The target is bS16, a protein of the small subunit of the bacterial ribosome. The site lies toward its C-terminal end, where strands and loops meet helices, and mixes hydrophobic side chains with charged ones. The binder is a nanobody of 126 residues, numbered sequentially along the chain rather than by an antibody scheme.

Target sequence: MVKIKLRRMGKKKEPSFRLIVIDGRKQPKSSYIESLGYYNPRSEKENLSVDMERLEYWLRNGAQPTESVKNLINKLKSKEVTQ

Starting nanobody: QVQLVESGGGLVQAGGSLRLSCAVSGRTFSSGRMGWFRQAPGKEREFVAGINWRGDRTYVADSAKGRFTISRDNAKNSVYLQMDSLKPEDTALYYCAATQNVLVRLEDIGKAETYWGQGTQVTVSS

Co-folded model of the target and the binder:
């Protein structure tokens, strides 16, 4: 099962995350299939920098987002509706 | 590295039209939110229009509604501003802007981590 997850990259008190596509059967620190971008919750404006074309490709092809990724996806969709 | 290059500015008479173009070069940036800003002499830079990564959602500032249309062609990595019914008040340096931060609303593109072009001058004479 292919998953989309946040992988922690920053210091303990200054967290940053890479948004990755990974084989869910592999160990947590194994290499990922693809990096989709990064997420910095503590920047002045919350920063989710994502390749949307690749994210939508993986979602369309059955990749399973973790709950934290689902929350981010819902948030970005609400921002796209502002028109 | 992401670079934005504007073109299509110039001198036009009131009531005329111009089409501005913004080419994105370097790495592919087809997933970014894009916008146009302008700055007249002695004024702050102001938002004109924004467009989402697909090009199917846009937001146009009230001062330009009904006159300006933003669009994009992701195959050419380009964003356009069609400006119709131009007024002398539209005279400004027009900037292309981009962000990959998908949590930023279209009207707030310039308030996040933003890449800027050098600008293209639009001058509307009476």
């Amino acid at each position: 099962m292919v998953k989309i997850k946040l992988r922690r990259m920053g210091k303990k008190k200054e967290p940053s995350f890479r948004l990755i596509v990974i084989d869910g059967r592999k160990q947590p620190k194994s290499s990922y299939i693809e990096s989709l971008g990064y997420y910095n919750p503590r920047s002045e404006k919350e920063n989710l920098s994502v390749d949307m074309e690749r994210l939508e490709y993986w979602l369309r092809n059955g990749a399973q987002p973790t709950e934290s990724v689902k929350n981010l996806i819902n948030k970005l969709k609400s921002k796209e509706v502002t028109q | 590295q992401v670079q934005l290059v504007e073109s299509g500015g110039g001198l036009v008479q009131a009531g005329g039209s111009l089409r501005l173009s913004c080419a994105v070069s370097g790495r592919t940036f087809s997933s970014g939110r894009m916008g146009w800003f302008r700055q007249a002499p002695g004024k702050e830079r102001e938002f004109v229009a924004g467009i989402n990564w697909r090009g199917d959602r846009t937001y146009v500032a009230d001062s330009a509604k009904g006159r300006f249309t933003i669009s994009r062609d992701n195959a050419k990595n380009s964003v356009y501003l069609q400006m119709d019914s131009l007024k002398p008040e539209d005279t400004a340096l027009y900037y292309c802007a981009a962000t990959q931060n998908v949590l930023v609303r279209l009207e707030d593109i310039g308030k996040a981590e933003t890449y800027w072009g050098q600008g293209t001058q639009v001058t509307v004479s009476s």

All structures and binding outcomes here are computer predictions, not measurements. At the start, the nanobody's CDR3 loop lies along target residues Glu46 to Ser49 and reaches Met52, Lys75 and Leu76, while CDR1 and CDR2 meet the target around Asp51 to Glu56 and at Glu80.

What does p.Val102Leu do in the first round? The CDR3 valine forms a backbone-to-backbone hydrogen bond with target Leu48 and rests against Leu48, Met52 and Leu76. The modelled interaction gets stronger, making this the best design so far. Leucine keeps the backbone bond and packs against target Val50, Met52 and Leu76, so its extra reach probably fills this hydrophobic patch better. The gain comes despite lost contacts from binder Ser30, Gln100 and Glu113.

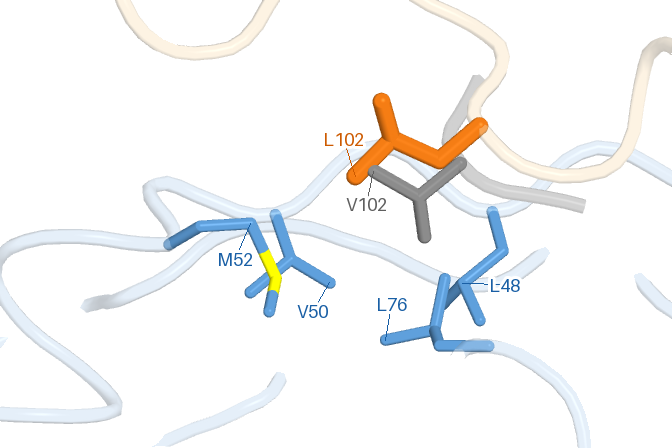
p.Val102Leu beside target Leu48, Val50, Met52 and Leu76, with the old side chain gray, the new one orange and the target's residues blue. In every panel, a dashed line is a polar contact in that particular model; the text follows the consensus of the predictions, so the two can differ.

How do p.Gln100Thr and p.Leu103Tyr fare together? In CDR3, Gln100 only grazes target Tyr38, Leu48 and Ser49, while Leu103 packs against Glu46, Leu48 and Lys75. The pair is predicted to be strongly deleterious and is dropped. The model finds no reliable pose. Tyrosine may be too bulky for the leucine's place, though the threonine could also be responsible.

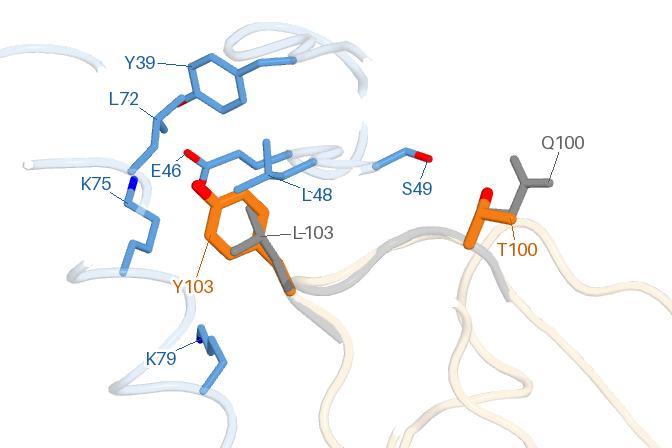
p.Gln100Thr and p.Leu103Tyr laid onto the earlier pose, near target Glu46, Leu48, Ser49 and Lys75.

What about p.Ser31His with p.Leu103Asp? Ser31, in CDR1, hydrogen-bonds to the backbone of target Val50 and touches Asp51, and binder Leu103 sits as before. The modelled interaction gets much weaker, so neither is kept. No dependable pose emerges. Aspartate would put a negative charge beside target Glu46 and hydrophobic Leu48, and histidine may crowd the serine's position.

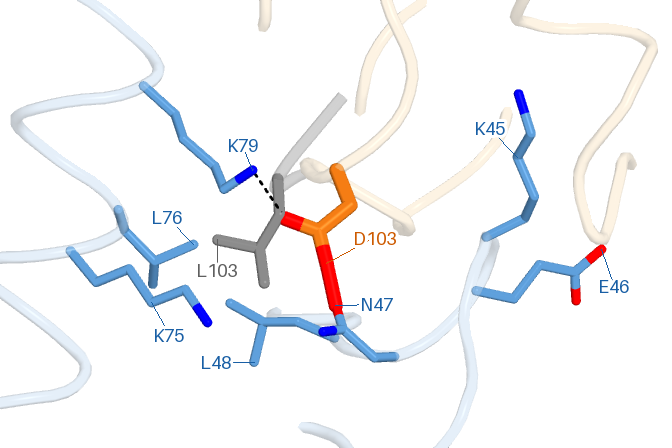
p.Leu103Asp among target Glu46, Leu48, Lys75 and Lys79.

What happens with p.Arg33Ile alone? This CDR1 arginine makes only glancing contact with target Lys79 and Glu80. The substitution is predicted to destabilize the complex severely and is discarded. The nanobody can no longer be placed with confidence. Such faint contacts hardly explain the loss, but a positive charge near Glu80 may help, or the arginine may support the binder's own loops.

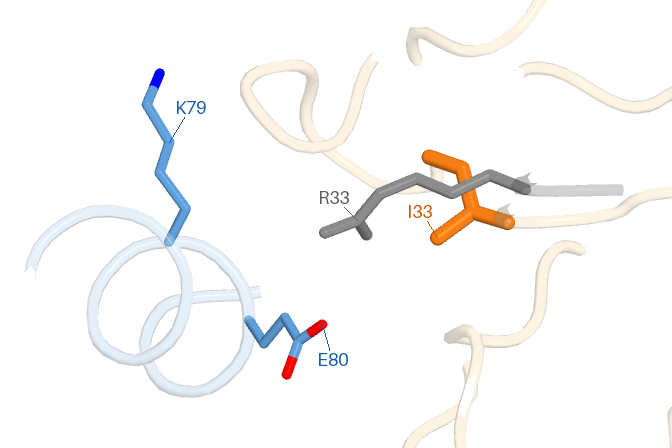
p.Arg33Ile near target Lys79 and Glu80.

Where does combining p.Asp56Thr and p.Leu103Ile lead? Asp56, in CDR2, has no lasting contact with the target, and Leu103 still lies against target Glu46, Leu48 and Lys75. The pair is predicted to be beneficial, and both are carried forward. Thr56 remains out of contact, while Ile103 packs on target Glu46, Leu48 and Lys79. Binder Arg33 gains a hydrogen bond to the target's Lys79 backbone, Gln100 gains one to Ser49, and Leu106 meets Gln83, although Asn101 loses its bond to Leu48. The branched isoleucine may reseat the loop, but removing a negative charge near an acidic surface could also contribute.

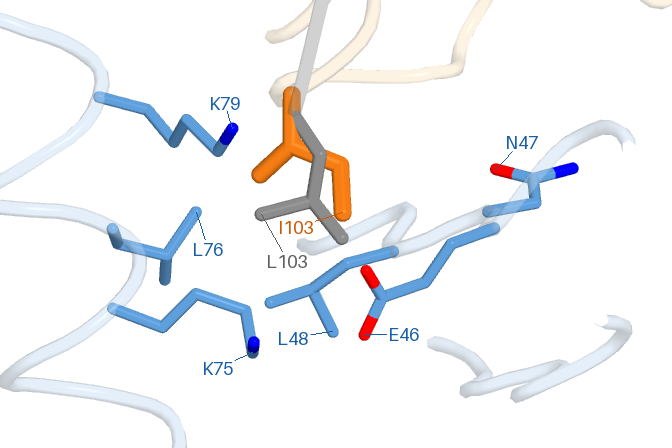
p.Leu103Ile with target Glu46, Leu48, Lys75 and Lys79.

What follows from p.Arg57Asp and p.Leu106Asn? Arg57, in CDR2, packs against target Val81 and Gln83 and hydrogen-bonds to the Gln83 backbone. Leu106, in CDR3, also leans on Gln83. The modelled interaction weakens sharply, and the best design so far stands. There is no trustworthy pose, perhaps because both substitutions remove packing at the target's C-terminus and the aspartate brings like charge toward target Glu80.

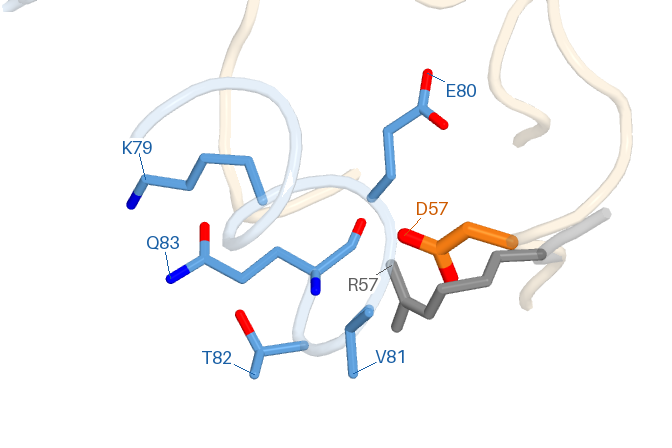
p.Arg57Asp laid onto the earlier pose, near target Glu80, Val81 and Gln83.

How does the complex respond to p.Arg33Gln with p.Arg57Met? Binder Arg33 now bonds to the backbone of target Lys79, and Arg57 holds Val81 and Gln83. The predicted effect is highly deleterious, and both arginines stay. The pose becomes uncertain. The replacements are fairly long but uncharged, which suggests that length alone is insufficient at one or both positions.

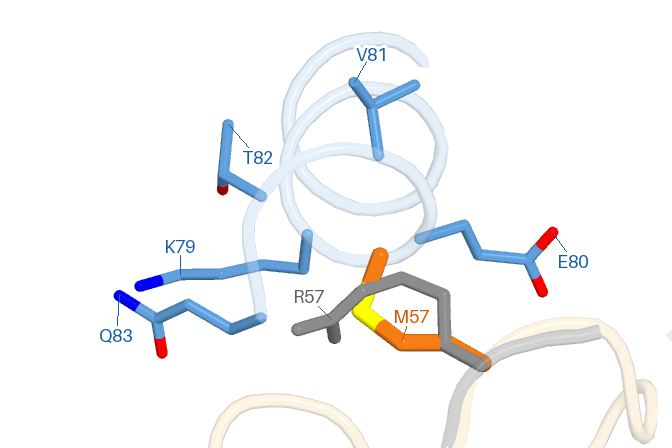
p.Arg57Met laid onto the earlier pose, beside target Glu80, Val81 and Gln83.

What comes of p.Ser31Ala and p.Arg33Gly? These CDR1 residues hydrogen-bond to the target backbone, Ser31 at Val50 and Arg33 at Lys79. The pair is predicted to destabilize the complex greatly and is set aside. The model settles on no clear pose. Neither replacement can make a side-chain hydrogen bond, though the earlier result at position 33 suggests that losing the arginine could be enough.

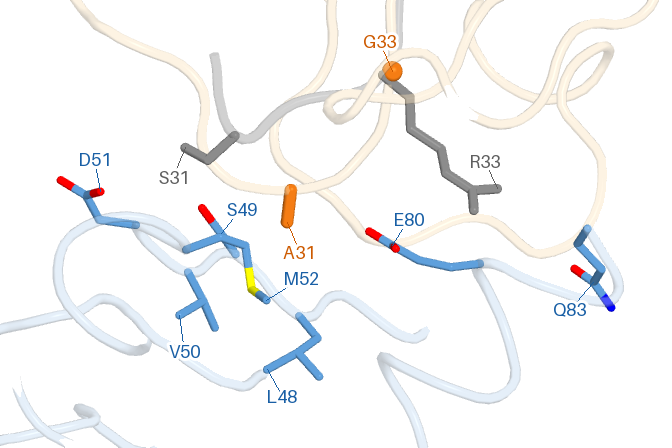
p.Ser31Ala and p.Arg33Gly laid onto the earlier pose, with target Val50, Asp51, Glu80 and Gln83.

What do p.Arg105Asp and p.Glu113Gln bring to CDR3? Arg105 brushes target Gln83, and Glu113 has only marginal contact with Tyr38 and Asn47. The pair is predicted to stabilize the complex and enters the best design so far. Asp105 forms a salt bridge with target Lys79, and Gln113 hydrogen-bonds to Asn47. Aspartate complements the lysine, and neutral glutamine may sit more comfortably near the target's acidic loop, but this round cannot separate their contributions.

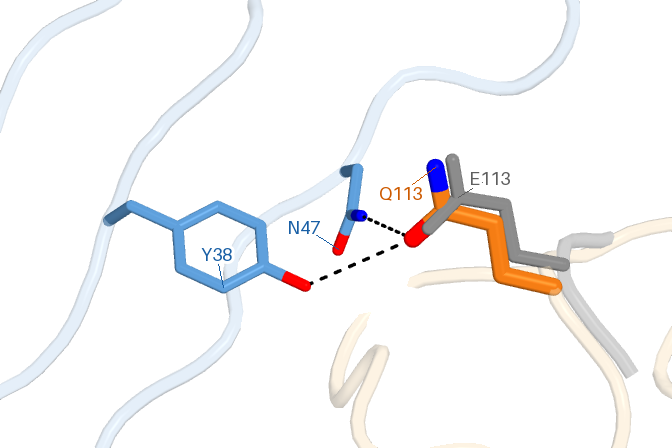
p.Glu113Gln next to target Tyr38 and Asn47.

What is the effect of p.Gly32Ala with p.Ala112Phe? Neither Gly32 in CDR1 nor Ala112 in CDR3 touches the target consistently. The modelled interaction gets stronger, and both substitutions are kept. Phe112 packs against target Glu44 and Lys45, plausibly covering the nonpolar stems of their side chains. Ala32 makes no steady contact but might stiffen its loop. Binder Asn52 gains packing and a hydrogen bond at target Gln83, and Asn101 recovers its bond to the Leu48 backbone. In exchange, binder Arg33 loses its bond to the Lys79 backbone, Ile103 its packing on Lys79, and Asp108 a salt bridge with Lys45.

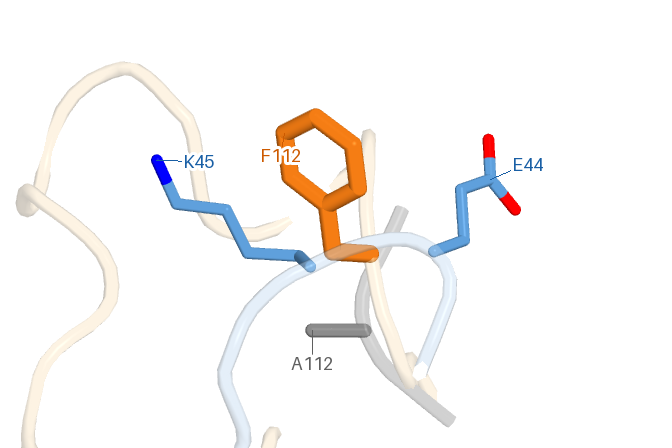
p.Ala112Phe beside target Glu44 and Lys45.

How do p.Arg33Asn and p.Asp105Tyr play out? By now binder Arg33 forms a salt bridge with target Glu80 and packs on Lys79, while Asp105 pairs with Lys79. Both also pack against and hydrogen-bond to Gln83. A large destabilization of the complex is predicted, so the pair is rejected. No convincing pose remains, which may reflect the removal of two salt bridges at once.

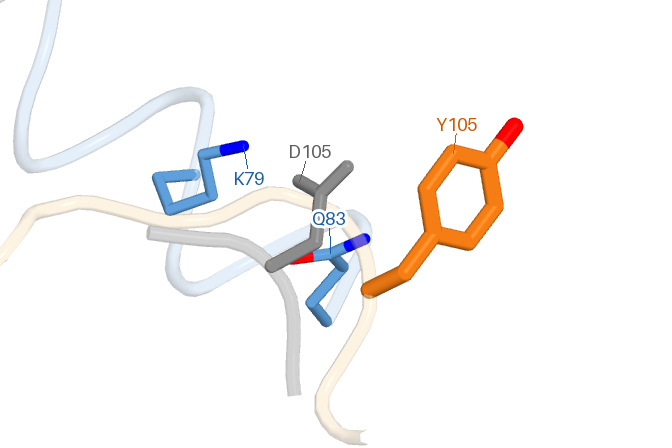
p.Asp105Tyr laid onto the earlier pose, near target Lys79 and Gln83.

What if p.Leu106Asp is paired with p.Phe112Glu? Binder Leu106 packs on target Gln83 and bonds to it through its own backbone, while Phe112 covers Glu44 and Lys45. The modelled interaction becomes far weaker, and neither is adopted. The placement is unreliable. Two hydrophobic side chains have become acids, which probably costs packing and may bring repulsion from target Glu44.

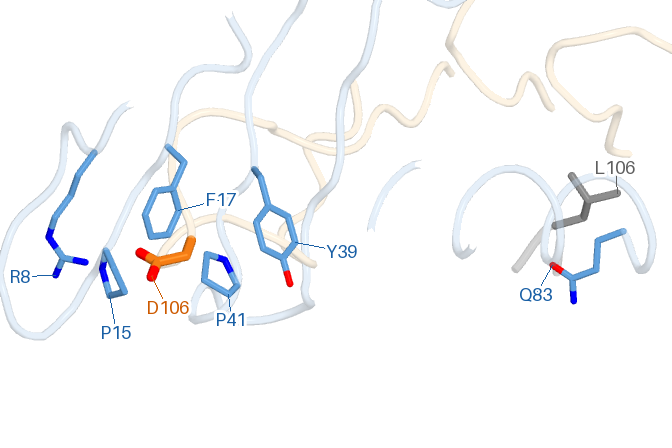
p.Leu106Asp laid onto the earlier pose, with target Arg8, Pro15, Phe17 and Gln83.

What does p.Asp105Leu do by itself? The binder's aspartate links target Lys79 and Gln83 through a salt bridge, a hydrogen bond and packing. Leucine is predicted to be strongly deleterious and is not retained. The model cannot position this variant with confidence. Leucine has a similar branched shape but no polar groups, so shape alone seems inadequate here.

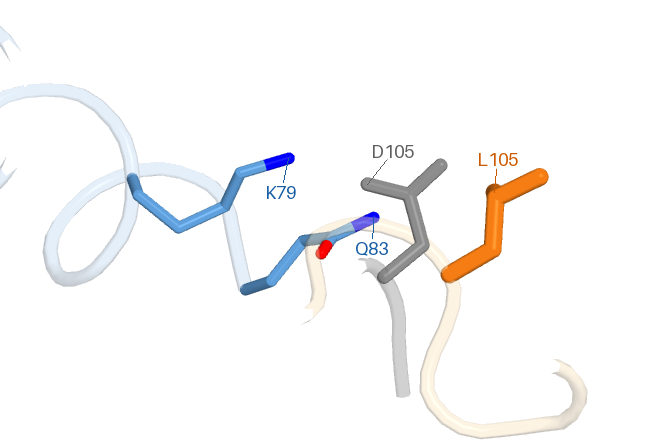
p.Asp105Leu laid onto the earlier pose, beside target Lys79 and Gln83.

And how does p.Asp105Gln compare? It replaces the same partner of target Lys79 and Gln83 with a longer, neutral amide. The modelled interaction is much weaker than that of the best design so far, which keeps its aspartate. Again there is no credible pose. Glutamine can form hydrogen bonds, so polarity alone apparently cannot replace the short, charged side chain.

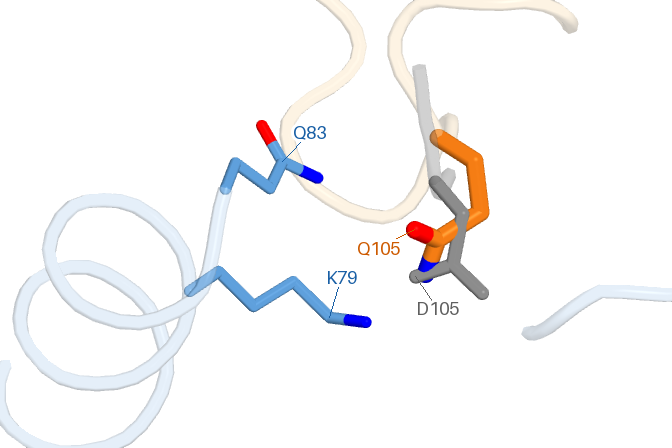
p.Asp105Gln with target Lys79 and Gln83.

What happens when p.Asp105Arg and p.Phe112Ala restore two starting residues? Asp105 engages target Lys79 and Gln83, and Phe112 lies on Glu44 and Lys45. The modelled interaction gets weaker, and the reversions are dropped. A pose survives, with Arg105 touching only Gln83 and Ala112 only Lys45. Binder Asn52 loses its hold on target Gln83 and Asn101 its bond to Leu48, while Ile103 regains packing on Lys79. The missing salt bridge and ring probably account for the decline. That bridge is evidently not essential to a pose, and the contacts do not explain why arginine is tolerated better than leucine or glutamine.

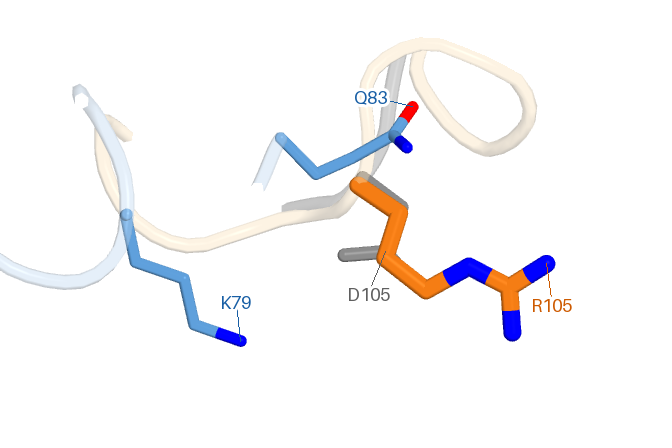
p.Asp105Arg near target Lys79 and Gln83.

How does CDR3 take p.Gln100Asp with p.Asn101Ala? Gln100 skims target Tyr38, Leu48 and Ser49, whereas Asn101 hydrogen-bonds to the backbones of Glu46 and Leu48 and packs on Asn47. The pair is predicted to destabilize the complex severely and is left behind. No firm pose is found. Losing the asparagine's bonds is a likely cause, although the added acid may contribute.

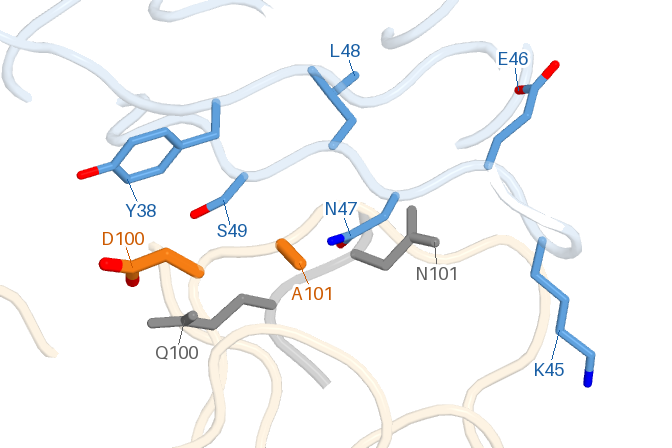
p.Gln100Asp and p.Asn101Ala along target Glu46, Asn47, Leu48 and Ser49.

What results from p.Trp53Phe and p.Ile103Val? Trp53, in CDR2, packs on target Met52 and Glu80 and hydrogen-bonds to Glu80. Binder Ile103 rests against Glu46, Leu48 and Lys75, with a backbone bond to Lys79. The predicted effect is severely deleterious, so neither is kept. The pose is no longer dependable. Both substitutions are conservative, yet each shrinks a packing side chain, and phenylalanine lacks tryptophan's hydrogen-bond donor.

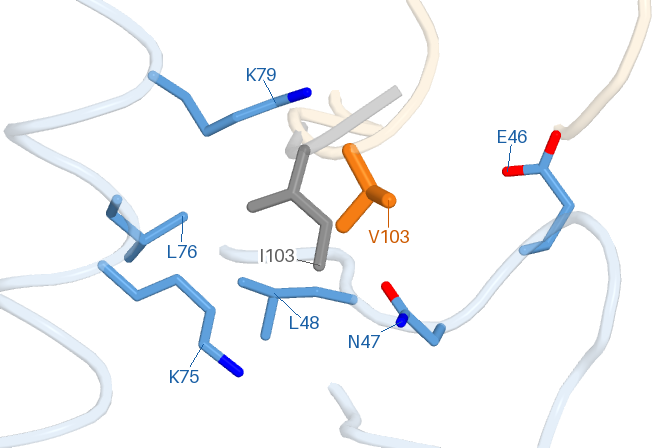
p.Ile103Val among target Glu46, Leu48, Lys75 and Lys79.

The best design overall carries p.Gly32Ala, p.Asp56Thr, p.Val102Leu, p.Leu103Ile, p.Arg105Asp, p.Ala112Phe and p.Glu113Gln. Its modelled interaction is far stronger than that of the starting nanobody, and its interface is predicted with confidence.

Final nanobody: QVQLVESGGGLVQAGGSLRLSCAVSGRTFSSARMGWFRQAPGKEREFVAGINWRGTRTYVADSAKGRFTISRDNAKNSVYLQMDSLKPEDTALYYCAATQNLIVDLEDIGKFQTYWGQGTQVTVSS

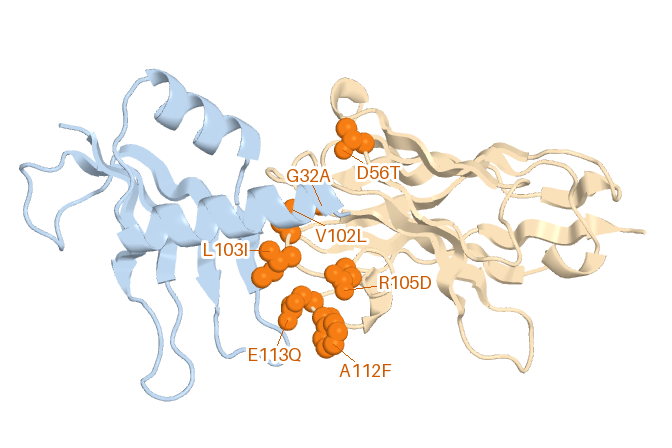
The whole final complex, with the target pale blue, the binder pale orange and side chains that differ from the start as orange spheres.

For this target, the predictions favor a hydrophobic center with well-matched polar contacts around it. Binder position 102 suits leucine, against target Val50, Met52 and Leu76, and position 103 suits a medium-sized aliphatic residue such as isoleucine. Binder Asn101 and Ser31 supply hydrogen bonds to the target backbone nearby. At the target's C-terminal end, the favored arrangement pairs binder Arg33 with Glu80 and Asp105 with Lys79, supported by binder Asn52, Trp53, Arg57 and Leu106, while binder Arg54 pairs with target Glu56. On the other flank, an aromatic ring at 112 and an amide at 113 suit the target's Glu44 to Asn47 stretch.

The predictions argue most directly against replacing binder Arg33 or putting a neutral residue at 105. They also disfavor acids at the packing positions 103, 106 and 112, tyrosine at 103, and smaller side chains at 53, 101 and 103, though that evidence comes from paired substitutions whose individual effects remain unresolved.